Engineer: The target is a bacterial sulfurtransferase: MDHHDEEFLRRAQAARARIKEIEPQQVDASLASGAVAIDVREPGEYQKGSLPSARNVALDSITRQIEGVAPDKDAPMVCFCNGGNRGALAAAQLVDLGYTNVQSIAGGLRAYQKANDTSESSA
The starting binder is a nanobody, numbered sequentially along its chain: QLQLVESGGGLVQAGGSLRLSCTASGSRAIMGWFRQGPGKEREFVAVIWWESGPKHYVDSVKGRFTISRDNAKNTLYLQMNSLKSEDTAVYYCAAREEIAAQGAYWGKGTRVTVSS

A model of the two together, with the target as the first chain:
């Protein structure tokens, strides 16, 4: 295991203690009620597929770009990455920037997709 | 702009059934039902992805409520069976426009009262 990866994981865990996570099964309800979906992965990852209507603001760009993308700091916001670590880090930065209604998807897109694989399909 | 019109609310005895409808104009990606009981915050009830069809329900209504849609009629439905007094609420239809980055459209609501 790369030592850089260990520090990254420790930072993500610390972020989780400060922020709210949304369970994957609740994400669709949040989207249906109008939450802003922010994909915090790199643009190349985003271009390969994301949640419908998600905006891309890479983790390292949050401070510079998020107010232009989501100017209402009280609007419900769901941020996410592949596995949840970058999403948790982004949520912590957003809380520090004054966003009052931010959640990160627990387990990221992988957990979200797994939950959708087990959801009831329409007939 | 997407417009939503709910109907089908009313007074029903516990154990009874009711079907809510919501007619939508315009493109939508995901639609859902939310409800607000007396003195409570609005809560999620059920959601469906319009195109692909996956559905989710709040636990308290699983097995009793069924969300569905009729694409030809642009109509979302909520079939509510085995109604309980705690289901008493104003029920709102909500939709996320297909291309919208944020925000949802909401109907004005339809009242459901379940008497014991």

Analyst: Every structure and binding outcome here is a computed prediction, not a measurement.

Engineer: Does changing the binder's Gly53 to Asn, Lys55 to Pro and Arg96 to Glu hurt or help binding?

Analyst: It is predicted to hurt badly, so the starting design stays. Arg96 hydrogen-bonds to the backbone of target Leu31 and Ala35, while Gly53 and Lys55 only graze the target. The variant cannot be placed reliably. Glutamate cannot donate those bonds, a plausible cause, though the three changes are not separated.

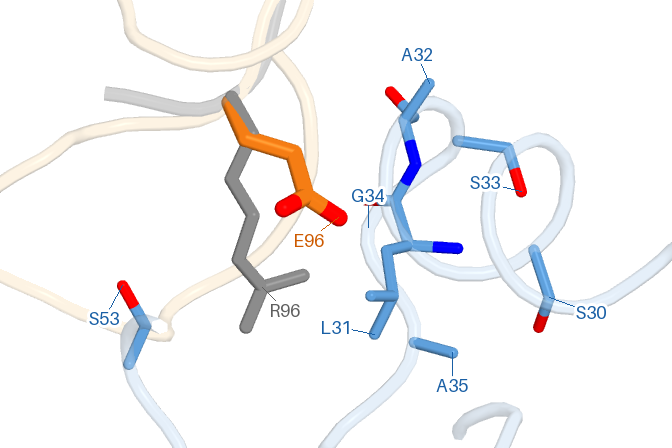
Arg96 to Glu, overlaid on the earlier pose, with the old side chain gray, the new one orange and target residues, including Leu31 and Ala35, blue. Here and below, any dashes link polar atoms that lie close in one sampled model; the text goes by what most predictions agree on, which may be fewer bonds.

Engineer: Would the Pro54 to Arg variant be a stronger or a weaker candidate?

Analyst: Stronger, the predictions suggest, and it becomes the best design so far. Proline only brushes target residues 119 to 121. Arginine forms a salt bridge with target Asp28 and hydrogen bonds to Tyr112 and Asn116, its long, charged side chain apparently spanning two helices. The pose shifts, and binder His56 moves from target Asp28 to Gln25.

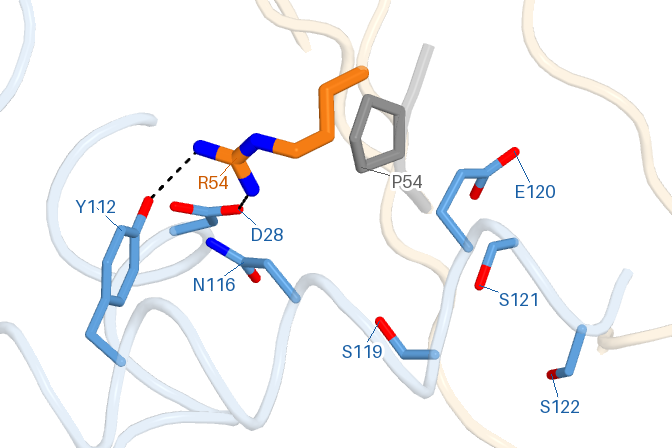
Pro54 to Arg, with target Asp28, Tyr112 and Asn116.

Engineer: With Gly103 to Arg, is binding tightened or loosened?

Analyst: Loosened, by the look of the model. The backbone of Gly103 hydrogen-bonds to that of target Gly34. Arginine finds no lasting contact, and binder Ala104 leaves target Ser33. A side chain here probably hinders the close approach to that loop.

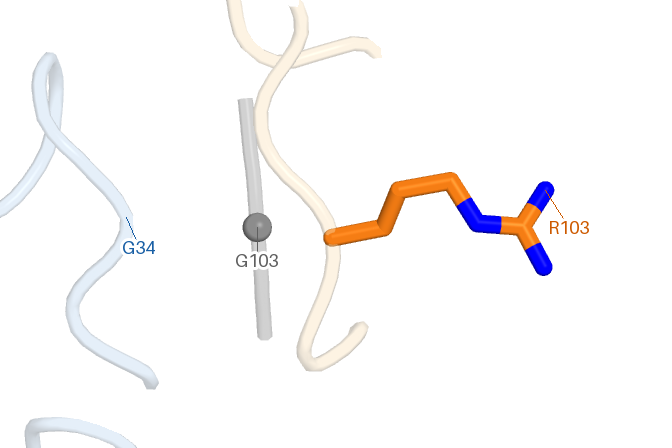
Gly103 to Arg, with target Gly34.

Engineer: True or false: Ala101 to Val, Gly103 to His and Ala104 to Thr would cost some binding.

Analyst: True, and the predicted loss is large. The bond to target Gly34 disappears, and neither Val101 nor His103 settles against the target. Thr104 only skims target Ser33, where alanine nestled, and binder Trp106 loses that serine too. The whole stretch seems to fit less closely, but no single change can be blamed.

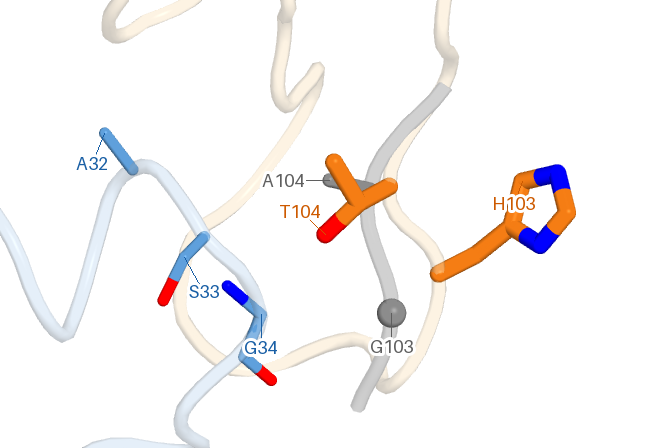
Ala104 to Thr and Gly103 to His, with target Ala32, Ser33 and Gly34.

Engineer: Would swapping the best design so far for the Arg54 to Met variant improve our hit?

Analyst: No, it is a predicted setback. Methionine still rests against target Asn116 but gives up the Asp28 salt bridge and the hydrogen bonds to Tyr112 and Asn116. Binder His56 returns to Asp28. Length without arginine's charged tip appears insufficient.

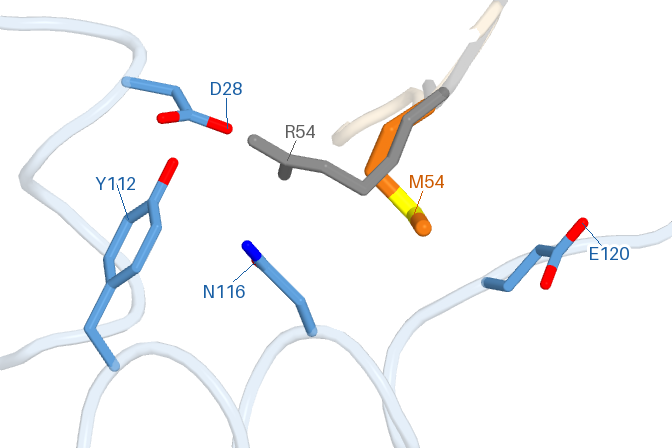
Arg54 to Met, with target Asp28, Tyr112 and Asn116.

Engineer: Does binding rise after Lys55 to Thr, Ile99 to Phe and Gly103 to Tyr?

Analyst: No, predicted binding falls sharply. Lys55 hardly reaches the target, but Ile99 lies among target Leu31, Ala37 and residues 51 to 54, with a backbone bond to Ala37, and Gly103 bonds to target Gly34. The variant has no dependable pose. Either new ring might crowd these close contacts.

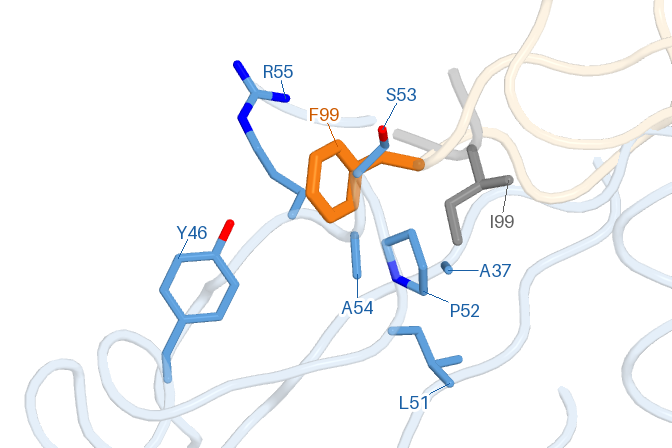
Ile99 to Phe, overlaid on the earlier pose, with target Ala37, Leu51 and Pro52.

Engineer: Do Arg54 to His, Arg96 to Leu and Ile99 to Thr hurt or help?

Analyst: They are expected to hurt greatly. The changes remove the arginine that pairs with target Asp28, the arginine that bonds to the backbone of target Leu31 and Ala35, and some hydrophobic bulk at binder position 99. No convincing complex emerges, so the share of each loss is unclear.

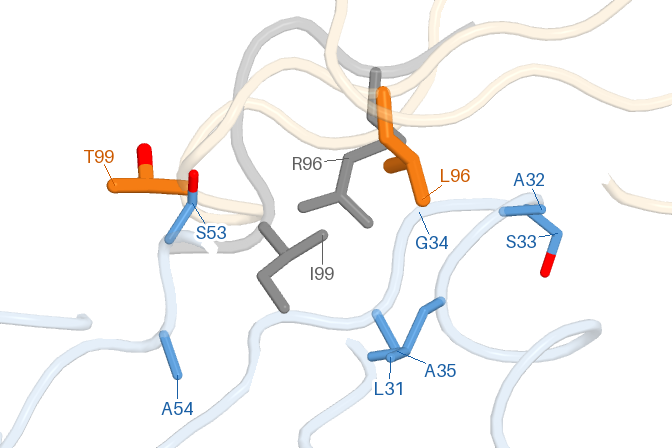
Ile99 to Thr and Arg96 to Leu, overlaid on the earlier pose, with target Leu31, Ala35 and Ser53.

Engineer: Would His56 to Tyr, Ile99 to Val and Gly103 to Tyr make a stronger or a weaker candidate?

Analyst: Much weaker, as modelled. The original residues hydrogen-bond to the target backbone at Gln25, Ala37 and Gly34, respectively, and the variant's placement is uncertain. The tyrosines may be too bulky, though valine could also contribute by filling less space.

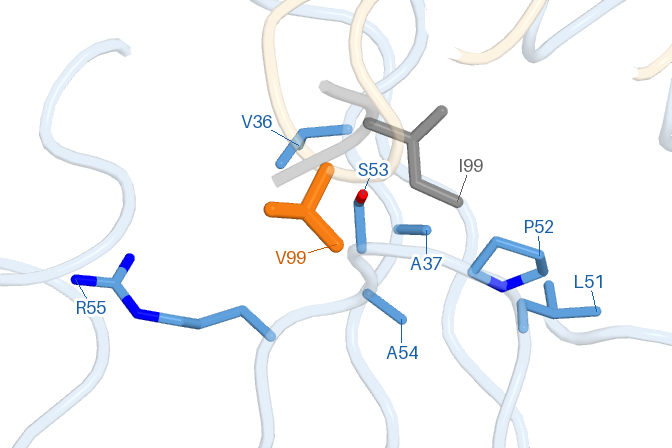
Ile99 to Val, overlaid on the earlier pose, with target Ala37, Leu51 and Pro52.

Engineer: With Gly103 to Tyr alone, is binding tightened or loosened?

Analyst: Greatly loosened, going by the prediction. Glycine meets target Gly34 backbone to backbone, and with tyrosine the binder finds no credible position, probably for lack of room. This change could by itself account for both earlier variants containing it, so they say little about their other changes.

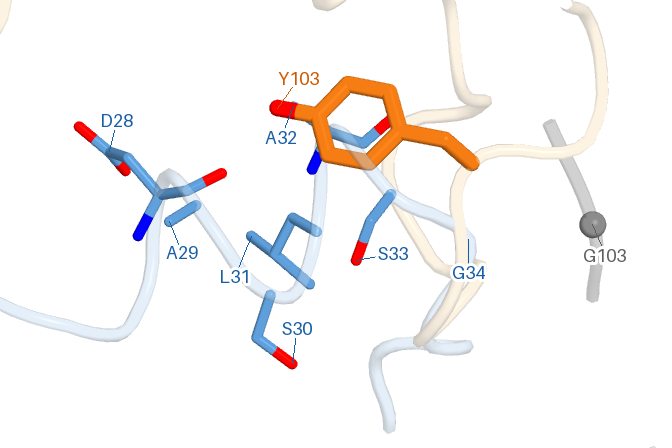
Gly103 to Tyr, overlaid on the earlier pose, with target Ala32, Ser33 and Gly34.

Engineer: True or false: Gln102 to Ile would cost some binding.

Analyst: True, some predicted binding is lost. Glutamine lies against target Ala75, and isoleucine keeps that contact while adding target Val36. The contacts do not explain the loss.

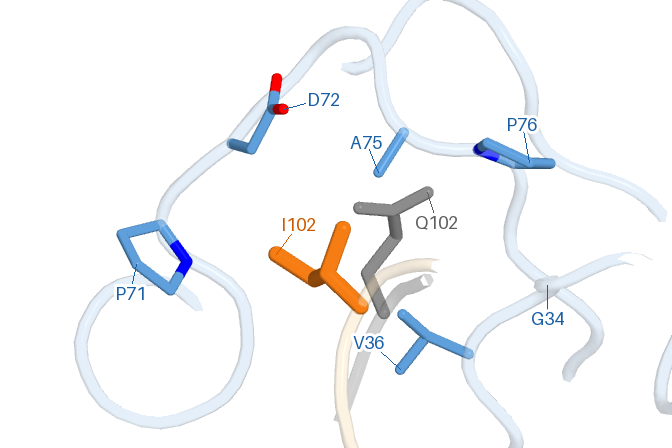
Gln102 to Ile, with target Val36 and Ala75.

Engineer: Would a variant with Lys55 to Gly, Glu98 to Arg and Gly103 to Arg improve our hit?

Analyst: No, it is computed to be a setback. Arg98 gains a hydrogen bond through its backbone to target Ser53, but the bond to target Gly34 goes, as does Lys55's faint touch on target Glu120. The pose shifts, and binder Ile99 loses its bond to target Ala37. Gly103 to Arg is unfavorable alone, which makes it a likely contributor.

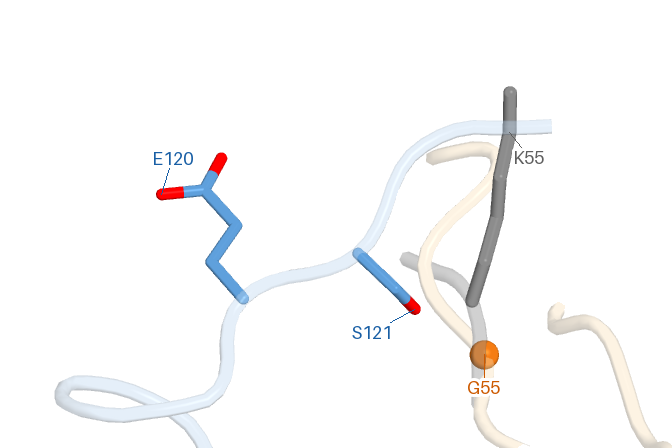
Lys55 to Gly, with target Glu120 and Ser121.

Engineer: Does binding rise after Arg96 to Gln?

Analyst: No, it is predicted to fall. Glutamine keeps the hydrogen bonds to target Leu31 and Ala35 and adds one to Ser53, but lacks arginine's contact with Ala32 and Gly34. The pose shifts, drawing binder Ile99 off target Leu31 and Ala37. The shorter donor may preserve its bonds at the expense of the surrounding fit.

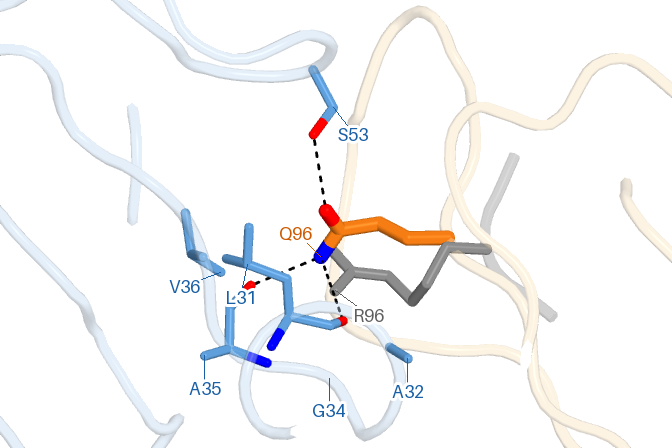
Arg96 to Gln, with target Leu31, Ala35 and Ser53.

Engineer: Does Arg96 to Trp hurt or help?

Analyst: It hurts severely in the prediction, leaving no trustworthy pose. Flexible arginine offers several hydrogen-bond donors to the target backbone where a helix turns into a loop. Tryptophan's rigid ring has one donor and probably cannot fit the same way.

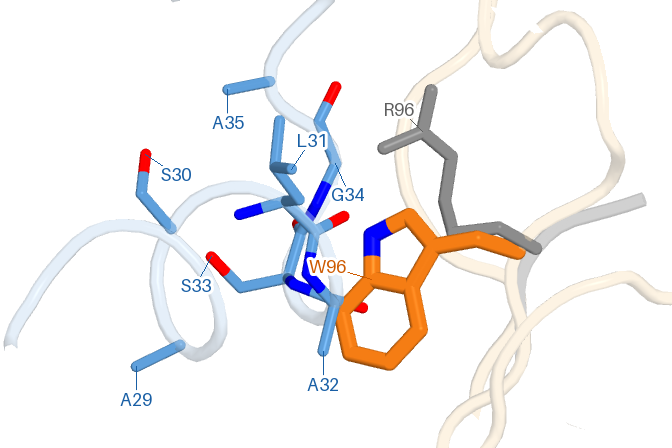
Arg96 to Trp, overlaid on the earlier pose, with target Leu31, Gly34 and Ala35.

Engineer: Would Arg54 to Ser, Glu98 to His and Gly103 to Ser make a stronger or a weaker candidate?

Analyst: Far weaker, the model suggests, with no well-defined complex. Ser54 is presumably too short to link target Asp28, Tyr112 and Asn116, and Ser103 may disturb the bond to target Gly34. Glu98 only grazes target Ser53, but the effect of replacing it is not isolated.

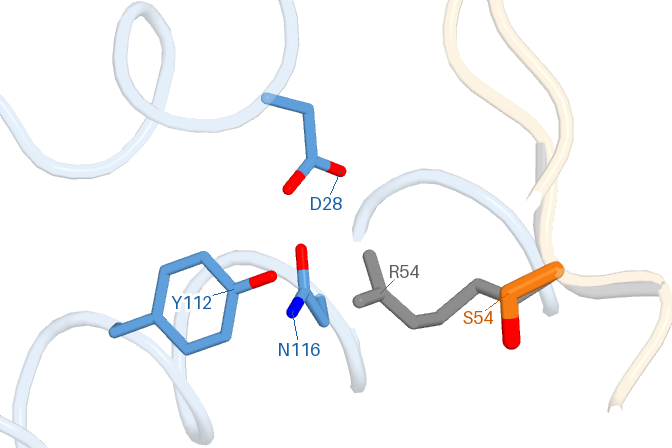
Arg54 to Ser, overlaid on the earlier pose, with target Asp28, Tyr112 and Asn116.

Engineer: With Arg54 to Lys, is binding tightened or loosened?

Analyst: Loosened, as computed. Lysine keeps the positive charge yet merely brushes target Glu120, making none of arginine's bonds to Asp28, Tyr112 and Asn116. The site seems to need the branched guanidinium group, which can engage several partners at once.

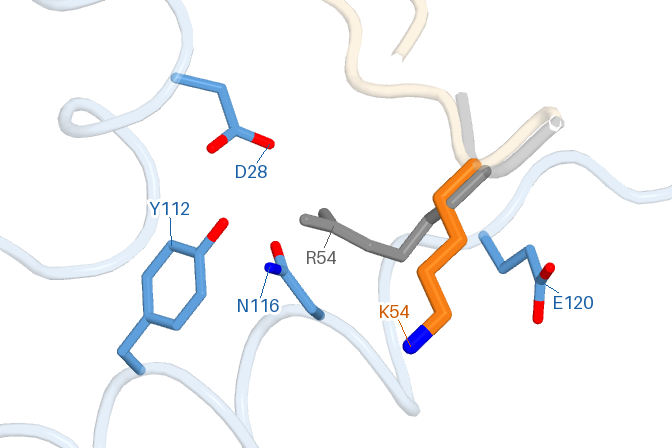
Arg54 to Lys, with target Asp28, Tyr112, Asn116 and Glu120.

Engineer: True or false: Trp49 to Phe, Ile99 to Tyr and Ala100 to Tyr would cost some binding.

Analyst: False; it gains predicted binding, and these changes join Arg54 in the best design so far. Phe49 still sits against target Asp28, Leu31 and Pro52, without tryptophan's hydrogen bond to Asp28. Tyr99 holds none of isoleucine's contacts, and Tyr100 only skims target Ser53, where alanine made a backbone bond. Elsewhere, binder Ile30 and Val47 gain contact with target Pro52 and Ala32, respectively, and binder His56 switches its hydrogen bond from target Gln25 to Asp28. Those gains may compensate, but the contacts neither fully explain the result nor single out one change.

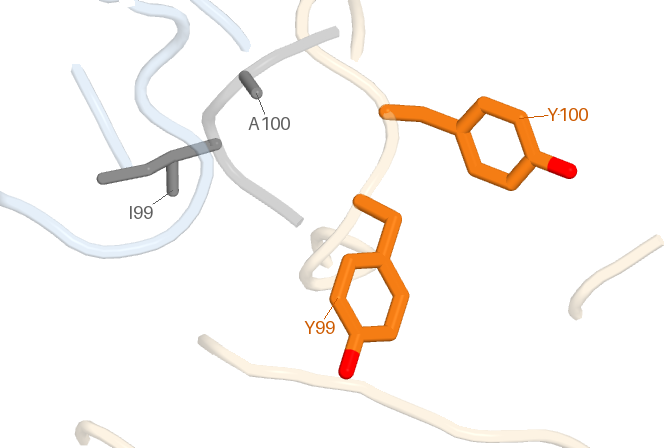
Ile99 to Tyr and Ala100 to Tyr, with the old binder overlaid on the new pose.

Engineer: Would a variant with His56 to Tyr, Arg96 to Lys and Gln102 to Gly improve our hit?

Analyst: No, a major setback is predicted. His56 hydrogen-bonds to target Asp28, Arg96 holds the backbone of target Leu31 and Ala35, and Gln102 leans on target Val36. Any of these could be disturbed, and without a reliable pose for the variant the cause stays open.

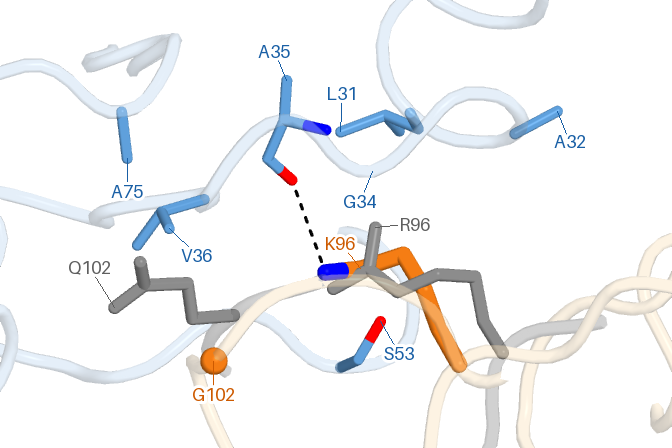
Arg96 to Lys and Gln102 to Gly, with target Leu31, Ala35 and Val36.

Engineer: Does binding rise after His56 to Tyr alone?

Analyst: No, it falls steeply in the prediction, and the binder has no clear placement. Histidine fits against target Gln25 and Asp28 while bonding to the latter, and the longer tyrosine probably cannot match that geometry. This change could account for the previous variant, so lysine at binder position 96 and glycine at 102 remain unjudged.

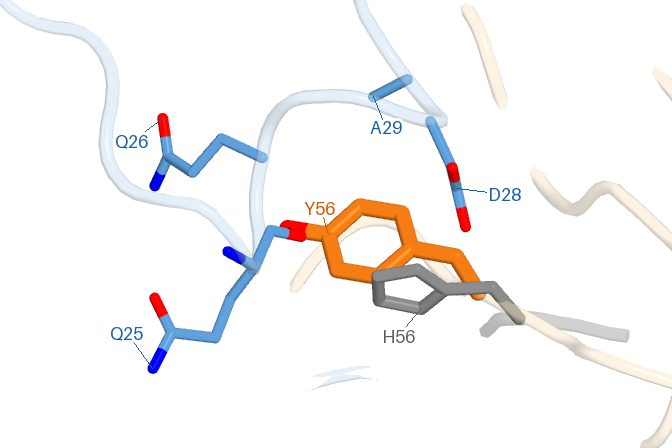
His56 to Tyr, with target Gln25 and Asp28.

Engineer: Which design is best overall?

Analyst: The one carrying Trp49 to Phe, Pro54 to Arg, Ile99 to Tyr and Ala100 to Tyr. It is predicted to bind far better than the start, with a confidently modelled interface. Its sequence is: QLQLVESGGGLVQAGGSLRLSCTASGSRAIMGWFRQGPGKEREFVAVIFWESGRKHYVDSVKGRFTISRDNAKNTLYLQMNSLKSEDTAVYYCAAREEYYAQGAYWGKGTRVTVSS

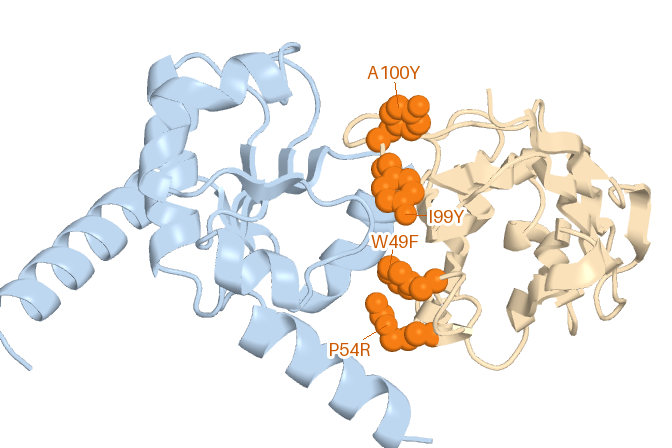
The whole final complex, with the target pale blue, the binder pale orange and the side chains that differ from the start as orange spheres.

Engineer: What does this target want from a binder?

Analyst: The predictions favor arginine at binder position 54, linking target Asp28, Tyr112 and Asn116, and arginine at 96, donating hydrogen bonds to the backbone of target Leu31 and Ala35. They also favor a compact histidine at 56, beside target Gln25 and Asp28, and glycine at 103, whose backbone meets target Gly34. Around these, the binder's hydrophobic Ile30, Phe34, Phe44, Val47, Phe49 and Trp106 cover the target helix from Asp28 to Ser33, along with Pro52. Phe49, Tyr99 and Tyr100 are supported only as a set.

On the binder, the predictions argue against methionine or lysine at 54, glutamine at 96, isoleucine at 102 and arginine at 103. Among single changes, they weigh most heavily against large aromatic side chains at 56, 96 and 103.